# Designing a minibinder against the ENTH domain of yeast Epsin-2

A phenylalanine ring sits among acidic side chains on a helical face of the ENTH domain of Epsin-2, from Saccharomyces cerevisiae. That face is the target site for a 79-residue minibinder.

Target sequence: NMMKGYSSTQVLVRDATANDSRTPSIDTLDDLAQRSYDSVDFFEIMDMLDKRLNDKGKYWRHVAKSLTVLDYLVRFGSENCVLWCRENFYVIKTLREFRHENESGFDEGQIIRVKAKELVSLLNDEERLREER

Starting binder: RRRRRLTAAEREEDKRLVAELIKAIVRLRQQKNLPHDDPIWKQRMAELLAVLRNGDLADARALIANFQRGIAEAKRASQ

The two are predicted to dock like this:
Amino acid sequence: NMMKGYSSTQVLVRDATANDSRTPSIDTLDDLAQRSYDSVDFFEIMDMLDKRLNDKGKYWRHVAKSLTVLDYLVRFGSENCVLWCRENFYVIKTLREFRHENESGFDEGQIIRVKAKELVSLLNDEERLREER
Amino acid sequence: RRRRRLTAAEREEDKRLVAELIKAIVRLRQQKNLPHDDPIWKQRMAELLAVLRNGDLADARALIANFQRGIAEAKRASQ
């Protein structure tokens, strides 16, 4: 599937939001933030994040990590990232009610609900967002 | 590169067009409820990226108009 024309930006987003226990590195997040200023890279990033935010159940790490990337991009990336999040606000708000438990009954969805709540709060607070940027 | 030496007016117009593209794409996706692996969606994303690489404002405006027509069609089909 790498031979099918995935760009370096698409690979980077896939790595940052992979279904594993790793946390996206600051270097990766900075690289994505820098790329977000280019319109082609911007849309490649957001297309992948949109896909992974809509993943279900066992792919909860896709959702959690996509929220982490979005939070970073809203703070340090292009202002287009803020606009994209505001246009997709309904999707982000719905994630405050995300539910998933693993086989042992552990609530894997709680981190997603927390991250979504924090991102919604940031996006609603224009004064704070301006200061962060 | 076609957009290498943009004037202030051209830079502002590019920002406005990108913002319009964001709005159109998000709304079209929501109205059509297309899965991300849908071949039509992949084709539309490829068209968008090609237009952005070329930097041609007329092509960007045409793409926006096509997305807006798609939104109107989806709206009628849903209601």

The ring is the target's Phe43. In the starting design, it touches Val18, Ile22 and Ile25 from the binder's first helix and Leu48 and Leu52 from its second. The binder's first helix also reaches the target's Glu87 and Asp50, while its second meets the target's Val40, Glu44 and Asp47.

Every structure and outcome here is computed, with the effect of each change inferred from a predicted complex rather than measured. Each variant carries one or two replacements in the binder and is compared with the baseline, the best design up to that point.

## 1. His36→Gln

With His36→Gln, predicted binding goes down. The histidine, in a binder loop, hydrogen-bonds to the target's Asp50 and rests against both that residue and Lys51. Glutamine keeps the packing and reaches the target's Asn54, but makes no hydrogen bond. Binder Trp41 also loses its bond to the target's Asp47. Poorer bonding to these aspartates is a plausible cause, and the starting design remains the baseline.

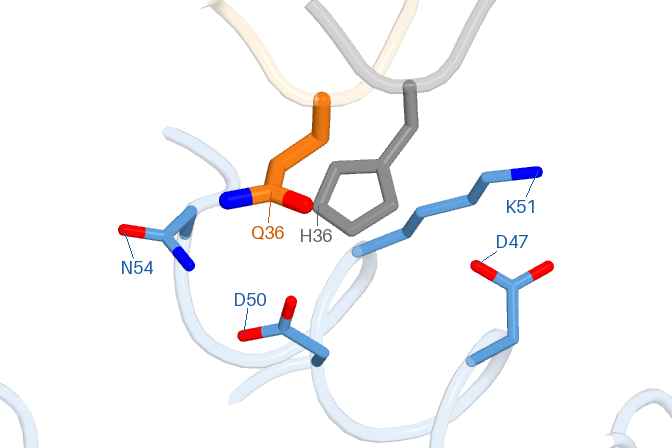
His36→Gln near the target's Asp47, Asp50, Lys51 and Asn54, with the old side chain gray, the new one orange and target residues blue. Dashes in these pictures mark polar contacts in a single prediction; the description keeps to bonds found in a majority of the models.

## 2. Met45→Ala and Leu49→Lys

Against the baseline, Met45→Ala with Leu49→Lys is predicted to be weaker. In the binder's second helix, alanine is too short to keep methionine's contact with the target's Asp47. Lysine lies against the target's Val40 and Glu44 as leucine does, without forming a salt bridge. Binder Lys15 gains bonds to the target's Glu79 and Asn80, evidently too little to compensate. Either replacement could be responsible, and neither is kept.

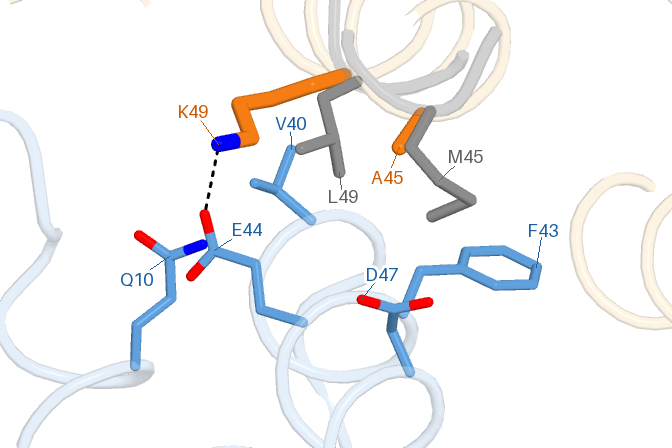
Met45→Ala and Leu49→Lys beside the target's Val40, Phe43, Glu44 and Asp47.

## 3. Lys23→Arg

Lys23→Arg is strongly favorable for predicted binding. In the binder's first helix, lysine touches only the target's Glu87, whereas arginine spans Leu83 as well. The target's Phe43 gains binder Met45 as a neighbor and loses Val18 and Ile25. Arginine's longer reach and flat guanidinium group may cover this edge of the site better while keeping a positive charge near the glutamate. This variant becomes the baseline.

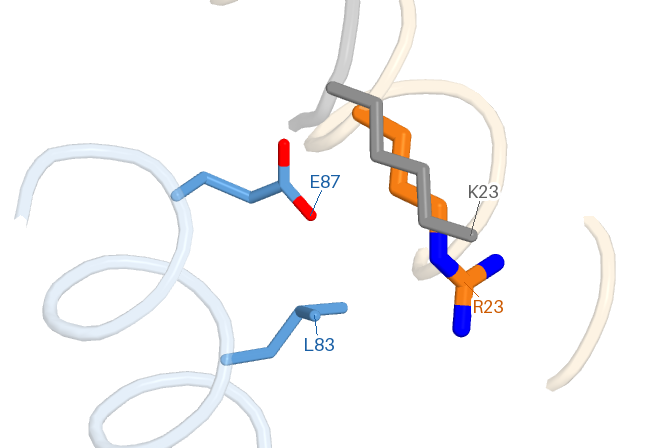
Lys23→Arg with the target's Leu83 and Glu87.

## 4. Leu48→Met and Arg53→Lys

Predicted binding drops with Leu48→Met and Arg53→Lys. Methionine still meets the target's Phe43, although binder Met45 no longer does. Lysine, farther along the second helix, keeps arginine's contact with the target's Val40 but not its salt bridge to Glu44. The missing bridge and the altered packing are both candidate causes. The baseline stays.

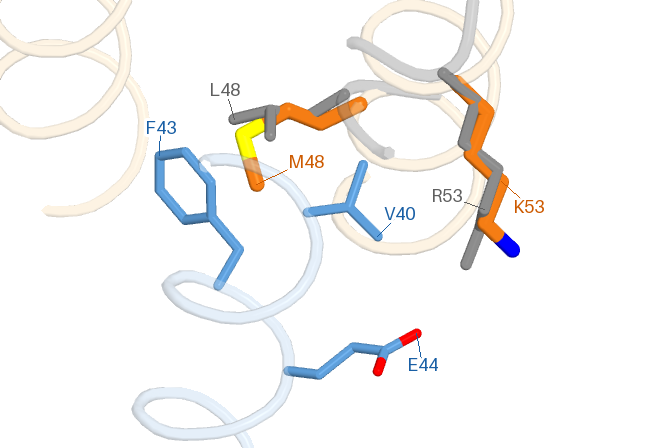
Leu48→Met and Arg53→Lys facing the target's Val40, Phe43 and Glu44.

## 5. Leu48→Asn

Compared with the baseline, Leu48→Asn is much weaker in the prediction. Leucine presses against the target's Phe43, and asparagine makes no lasting contact. Binder Met45 also leaves the ring, and binder Gln30 and Trp41 lose their hydrogen bonds to the target. A polar amide is a poor substitute for hydrocarbon beside an aromatic ring, and the disturbance appears to spread. Leucine is retained.

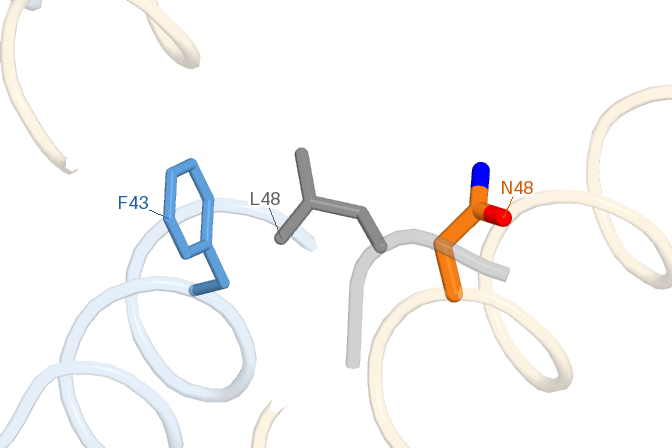
Leu48→Asn next to the target's Phe43.

## 6. Gln30→Val

Gln30→Val has essentially no effect on predicted binding. From the binder's first helix, glutamine hydrogen-bonds to the backbone of the target's Glu87, which valine only grazes. Binder Arg29 meanwhile gains a hydrogen bond to the target's Asn88. The glutamine's bond may be worth little, or the new one may offset its loss. The baseline keeps Gln30.

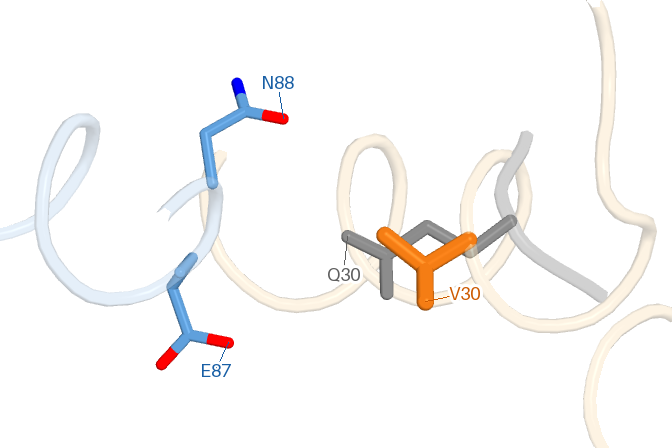
Gln30→Val near the target's Glu87 and Asn88.

## 7. Val18→Arg and Leu52→Ala

With Val18→Arg and Leu52→Ala, predicted binding falls steeply. In the baseline, Leu52 lies against the target's Ser39 and Phe43, while Val18 brushes those residues and Asn80. Neither new side chain holds a contact, and the binder adopts a different pose. Removing nonpolar bulk and adding a long charged group could each unseat it, and this pair cannot separate the two effects. Both are discarded.

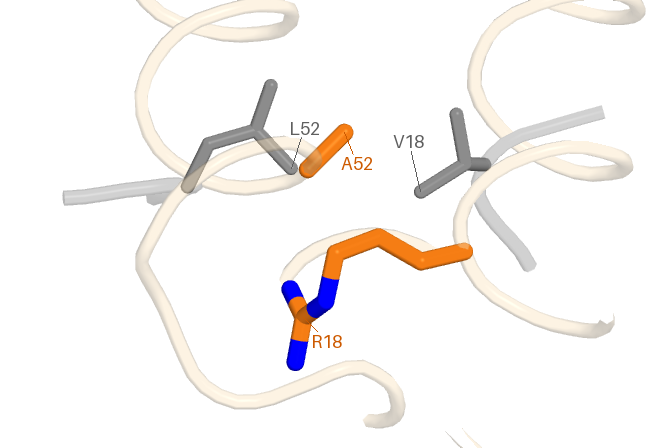
Val18→Arg and Leu52→Ala, with the old binder laid onto the new pose and no target residue close enough to draw.

## 8. Leu48→Ser

Set against the baseline, Leu48→Ser is predicted to bind far more weakly. The small polar serine loses contact with the target's Phe43, and the pose shifts. Binder Val18 moves against the target's Phe42 and Phe43, but the Gln30, Trp41 and Met45 contacts lost with asparagine disappear again. Together, these two single replacements suggest that nonpolar packing at position 48 helps seat the whole binder. Leucine stays.

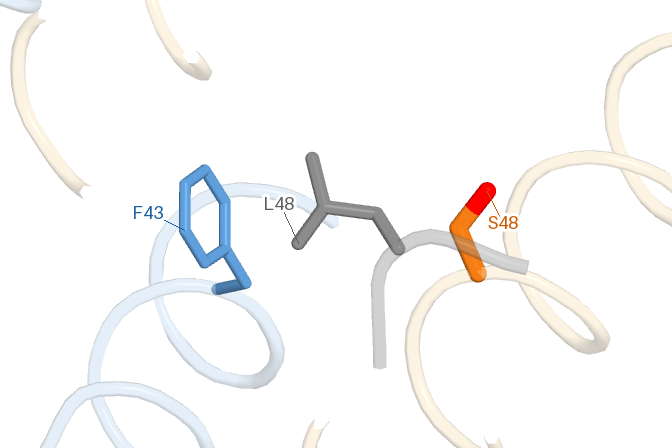
Leu48→Ser beside the target's Phe43.

## 9. Trp41→Tyr

Trp41→Tyr is unfavorable for predicted binding. Tryptophan, in the binder's second helix, both hydrogen-bonds to the target's Asp47 and touches its Trp84. Tyrosine preserves the bond but not the packing. Binder His36 and Gln30 gain hydrogen bonds without rescuing the variant, so the larger indole ring probably contributes something beyond a donor group. The baseline is unchanged.

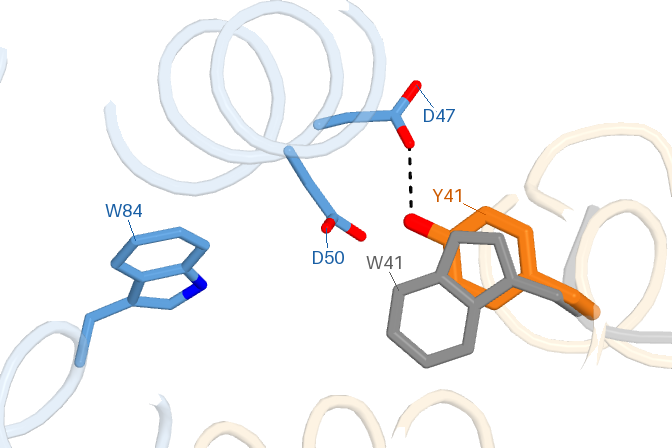
Trp41→Tyr among the target's Asp47, Asp50 and Trp84.

## 10. Arg29→Met

Predicted binding goes down sharply with Arg29→Met. From the binder's first helix, arginine forms a salt bridge with the target's Asp50. Methionine is also long and flexible but has no charge, and the variant cannot be placed on the target with confidence. Its contacts therefore cannot be read, though the missing charge pair is the natural suspect. The replacement is dropped.

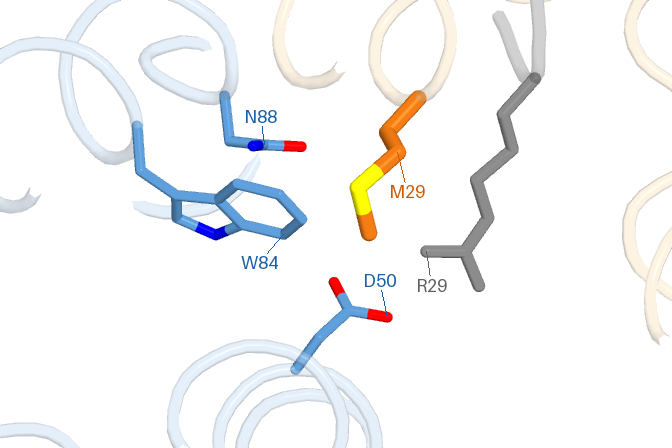
Arg29→Met, with the variant laid onto the earlier design's pose near the target's Asp50, Trp84 and Asn88.

## 11. Arg27→Gly

Arg27→Gly and the baseline are about equivalent in predicted binding. Glycine gives up this first-helix arginine's salt bridge to the target's Glu87, and binder Trp41 loses its bond to the target's Asp47. Binder Lys15 gains bonds to the target's Glu79 and Asn80, which may compensate. Salt bridges evidently differ in value, since this one can go at little net cost. The baseline keeps Arg27.

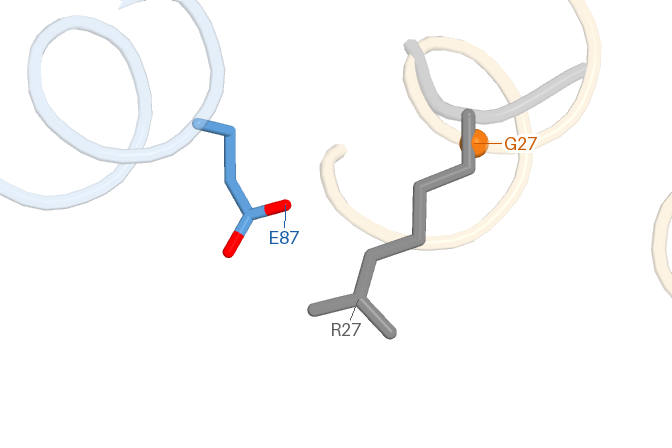
Arg27→Gly opposite the target's Glu87.

## 12. Val26→Lys and Arg53→Glu

Val26→Lys with Arg53→Glu is strongly unfavorable in the prediction. In the first helix, lysine gives up valine's contact with the target's Trp84 and forms a salt bridge with Glu87. Binder Arg23 also bridges to that glutamate, while Arg27 and Gln30 let go. At position 53, glutamate loses the bridge to the target's Glu44 and only skims Val40. Repulsion between like charges and lost nonpolar packing may both contribute. Neither replacement is kept.

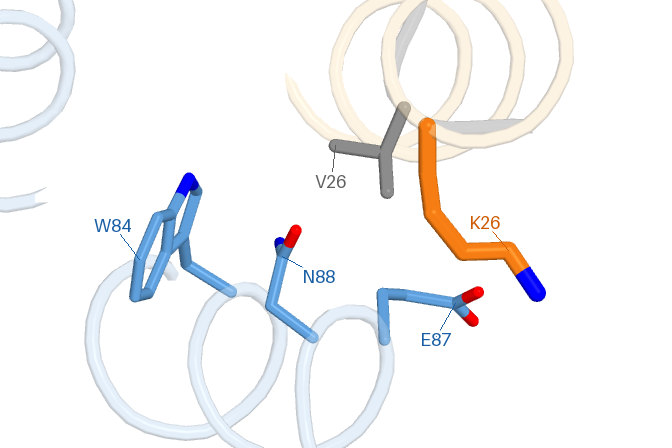
Val26→Lys with the target's Trp84, Glu87 and Asn88.

## 13. Met45→Phe

With Met45→Phe, predicted binding declines by a wide margin. Both side chains touch the target's Phe43 and Asp47, and binder His36 and Leu52 even gain contacts. The contacts do not explain this result. A bulky, rigid ring might fit less comfortably here, but that is conjecture. Methionine stays.

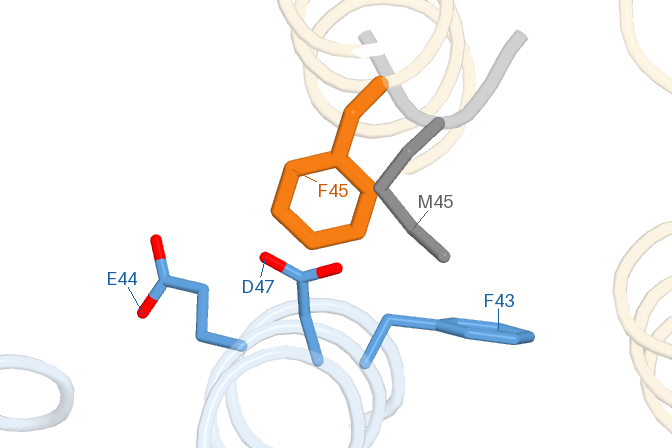
Met45→Phe against the target's Phe43, Glu44 and Asp47.

## 14. Met45→Leu and Leu49→Met

Relative to the baseline, Met45→Leu with Leu49→Met is predicted to be much weaker. Leucine at 45 holds neither of methionine's target partners, Phe43 and Asp47. Methionine at 49 keeps the target's Val40 and trades Glu44 for Phe43, while binder Trp41 loses its bond to the target's Asp47. The swap leaves the composition unchanged, which suggests that shape and placement matter beyond greasiness. It is not carried forward.

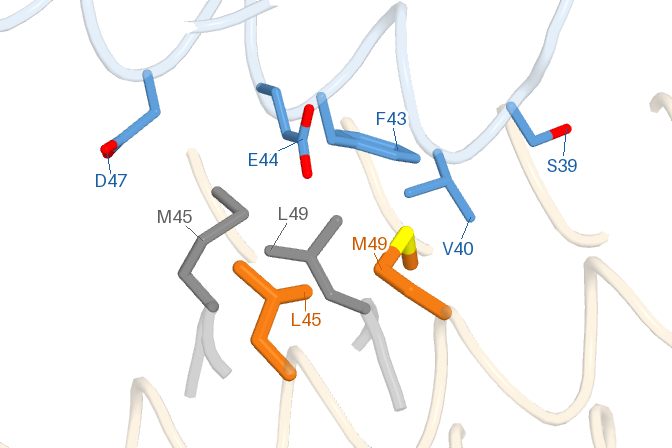
Met45→Leu and Leu49→Met along the target's Val40, Phe43, Glu44 and Asp47.

## 15. Arg29→Lys and Ala60→Lys

Arg29→Lys with Ala60→Lys is favorable for predicted binding. Lysine at 29 preserves the salt bridge to the target's Asp50, consistent with a need for positive charge there. Position 60, in the third helix, has no stable target contact before or after. Binder His36 leaves the target's Asn54 and settles against Asp47, hydrogen-bonding to its side chain and backbone. That rearrangement or the added charge near an acidic site may help, but neither replacement can take the credit alone. Both enter the new baseline.

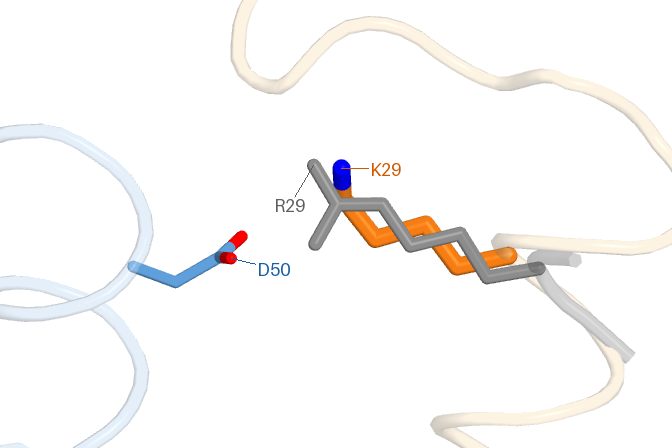
Arg29→Lys with the target's Asp50.

## 16. Val18→Ser

Predicted binding falls a long way with Val18→Ser. Valine rests on the target's Ser39 in this baseline, and serine scarcely reaches it. More telling, binder Ile22 loses the target's Asn80, Leu83 and Trp84 and meets Ser39 instead. Valine's compact nonpolar side chain may help position the first helix so that Ile22 sits properly. Valine is retained.

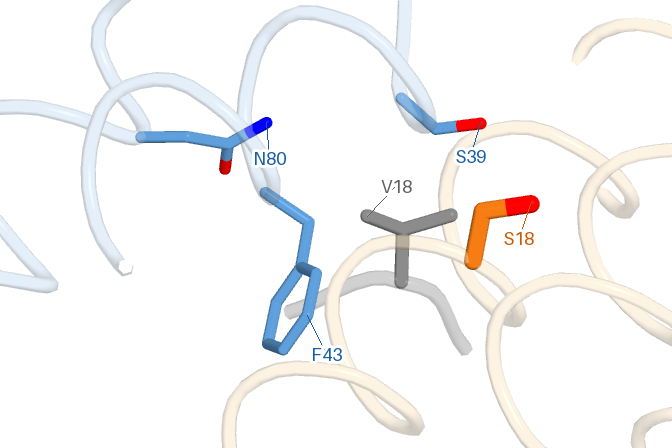
Val18→Ser near the target's Ser39, Phe43 and Asn80.

## 17. Leu48→Phe and Leu49→Asn

Leu48→Phe with Leu49→Asn is far weaker than the baseline in the prediction. The two leucines normally cover the target's Phe43, Val40 and Glu44, and no reliable placement emerges for the variant. Phenylalanine may be too bulky, or asparagine too polar beside Val40, but there are no dependable contacts to decide between them. Both leucines stay.

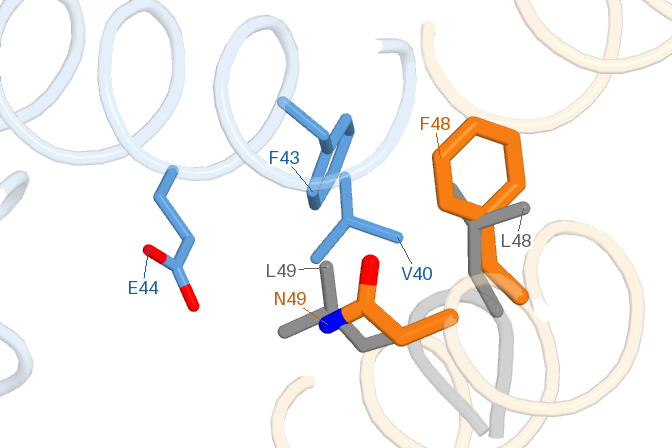
Leu48→Phe and Leu49→Asn with the target's Val40, Phe43 and Glu44.

## 18. His36→Thr and Met45→His

His36→Thr with Met45→His makes no appreciable difference to predicted binding. Threonine gives up the loop's bonds to the target's Asp47 but hydrogen-bonds to Asp50, which glutamine does not, and still touches Lys51. Histidine at 45 keeps methionine's contact with the target's Asp47 and adds a hydrogen bond to the backbone of Phe43. Both may be tolerated, or one may offset the other. The baseline stands.

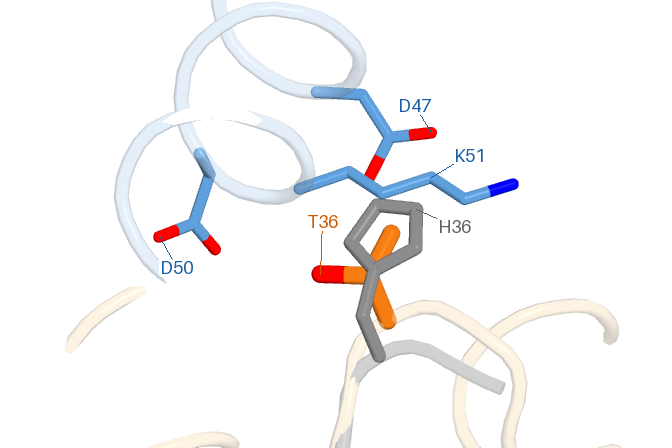
His36→Thr beside the target's Asp47, Asp50 and Lys51.

## The resulting design

The best design is variant 15, which carries Lys23→Arg, Arg29→Lys and Ala60→Lys. It is predicted to bind far better than the start, with a confidently modelled interface.

Final binder: RRRRRLTAAEREEDKRLVAELIRAIVRLKQQKNLPHDDPIWKQRMAELLAVLRNGDLADKRALIANFQRGIAEAKRASQ

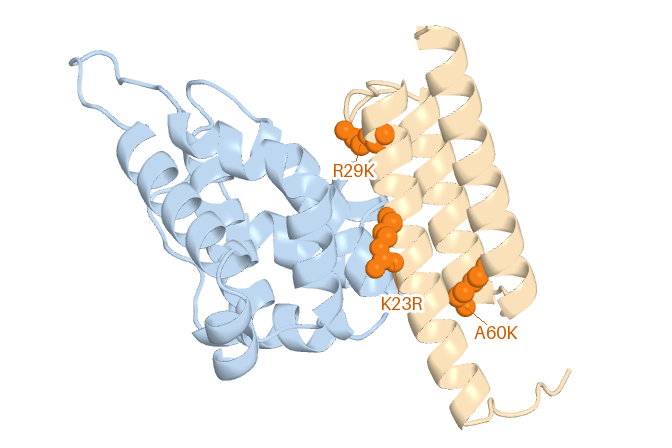
The whole final complex, with the target pale blue, the binder pale orange and the side chains that differ from the start as orange spheres.

## What this target wants from a binder

The predictions favor a closely fitted nonpolar center around the target's Phe43. Binder Leu48 has the clearest support, and Val18 appears to help seat Ile22, which is never replaced but spans the target's Phe42, Phe43, Asn80, Leu83 and Trp84. Binder Val26, Leu49 and Leu52 also look worth keeping, though they are changed only in pairs.

Around that center, the predictions favor positive side chains facing the target's acidic ones: arginine at binder position 23 over Leu83 and Glu87, lysine or arginine at 29 for Asp50, and probably arginine at 53 for Glu44. Near the target's Asp47 and Asp50, they favor tryptophan at 41, a residue at 36 that hydrogen-bonds to either aspartate, and methionine at 45, where histidine also passes alongside Thr36. Binder positions 27 and 30 are more forgiving.

The changes to avoid, on these predictions, are small polar residues at binder positions 18 and 48, loss of the charge at 29, phenylalanine at 45 and probably an acidic residue at 53. Extra hydrogen bonds and salt bridges elsewhere do not reliably make up for disturbed packing at the center.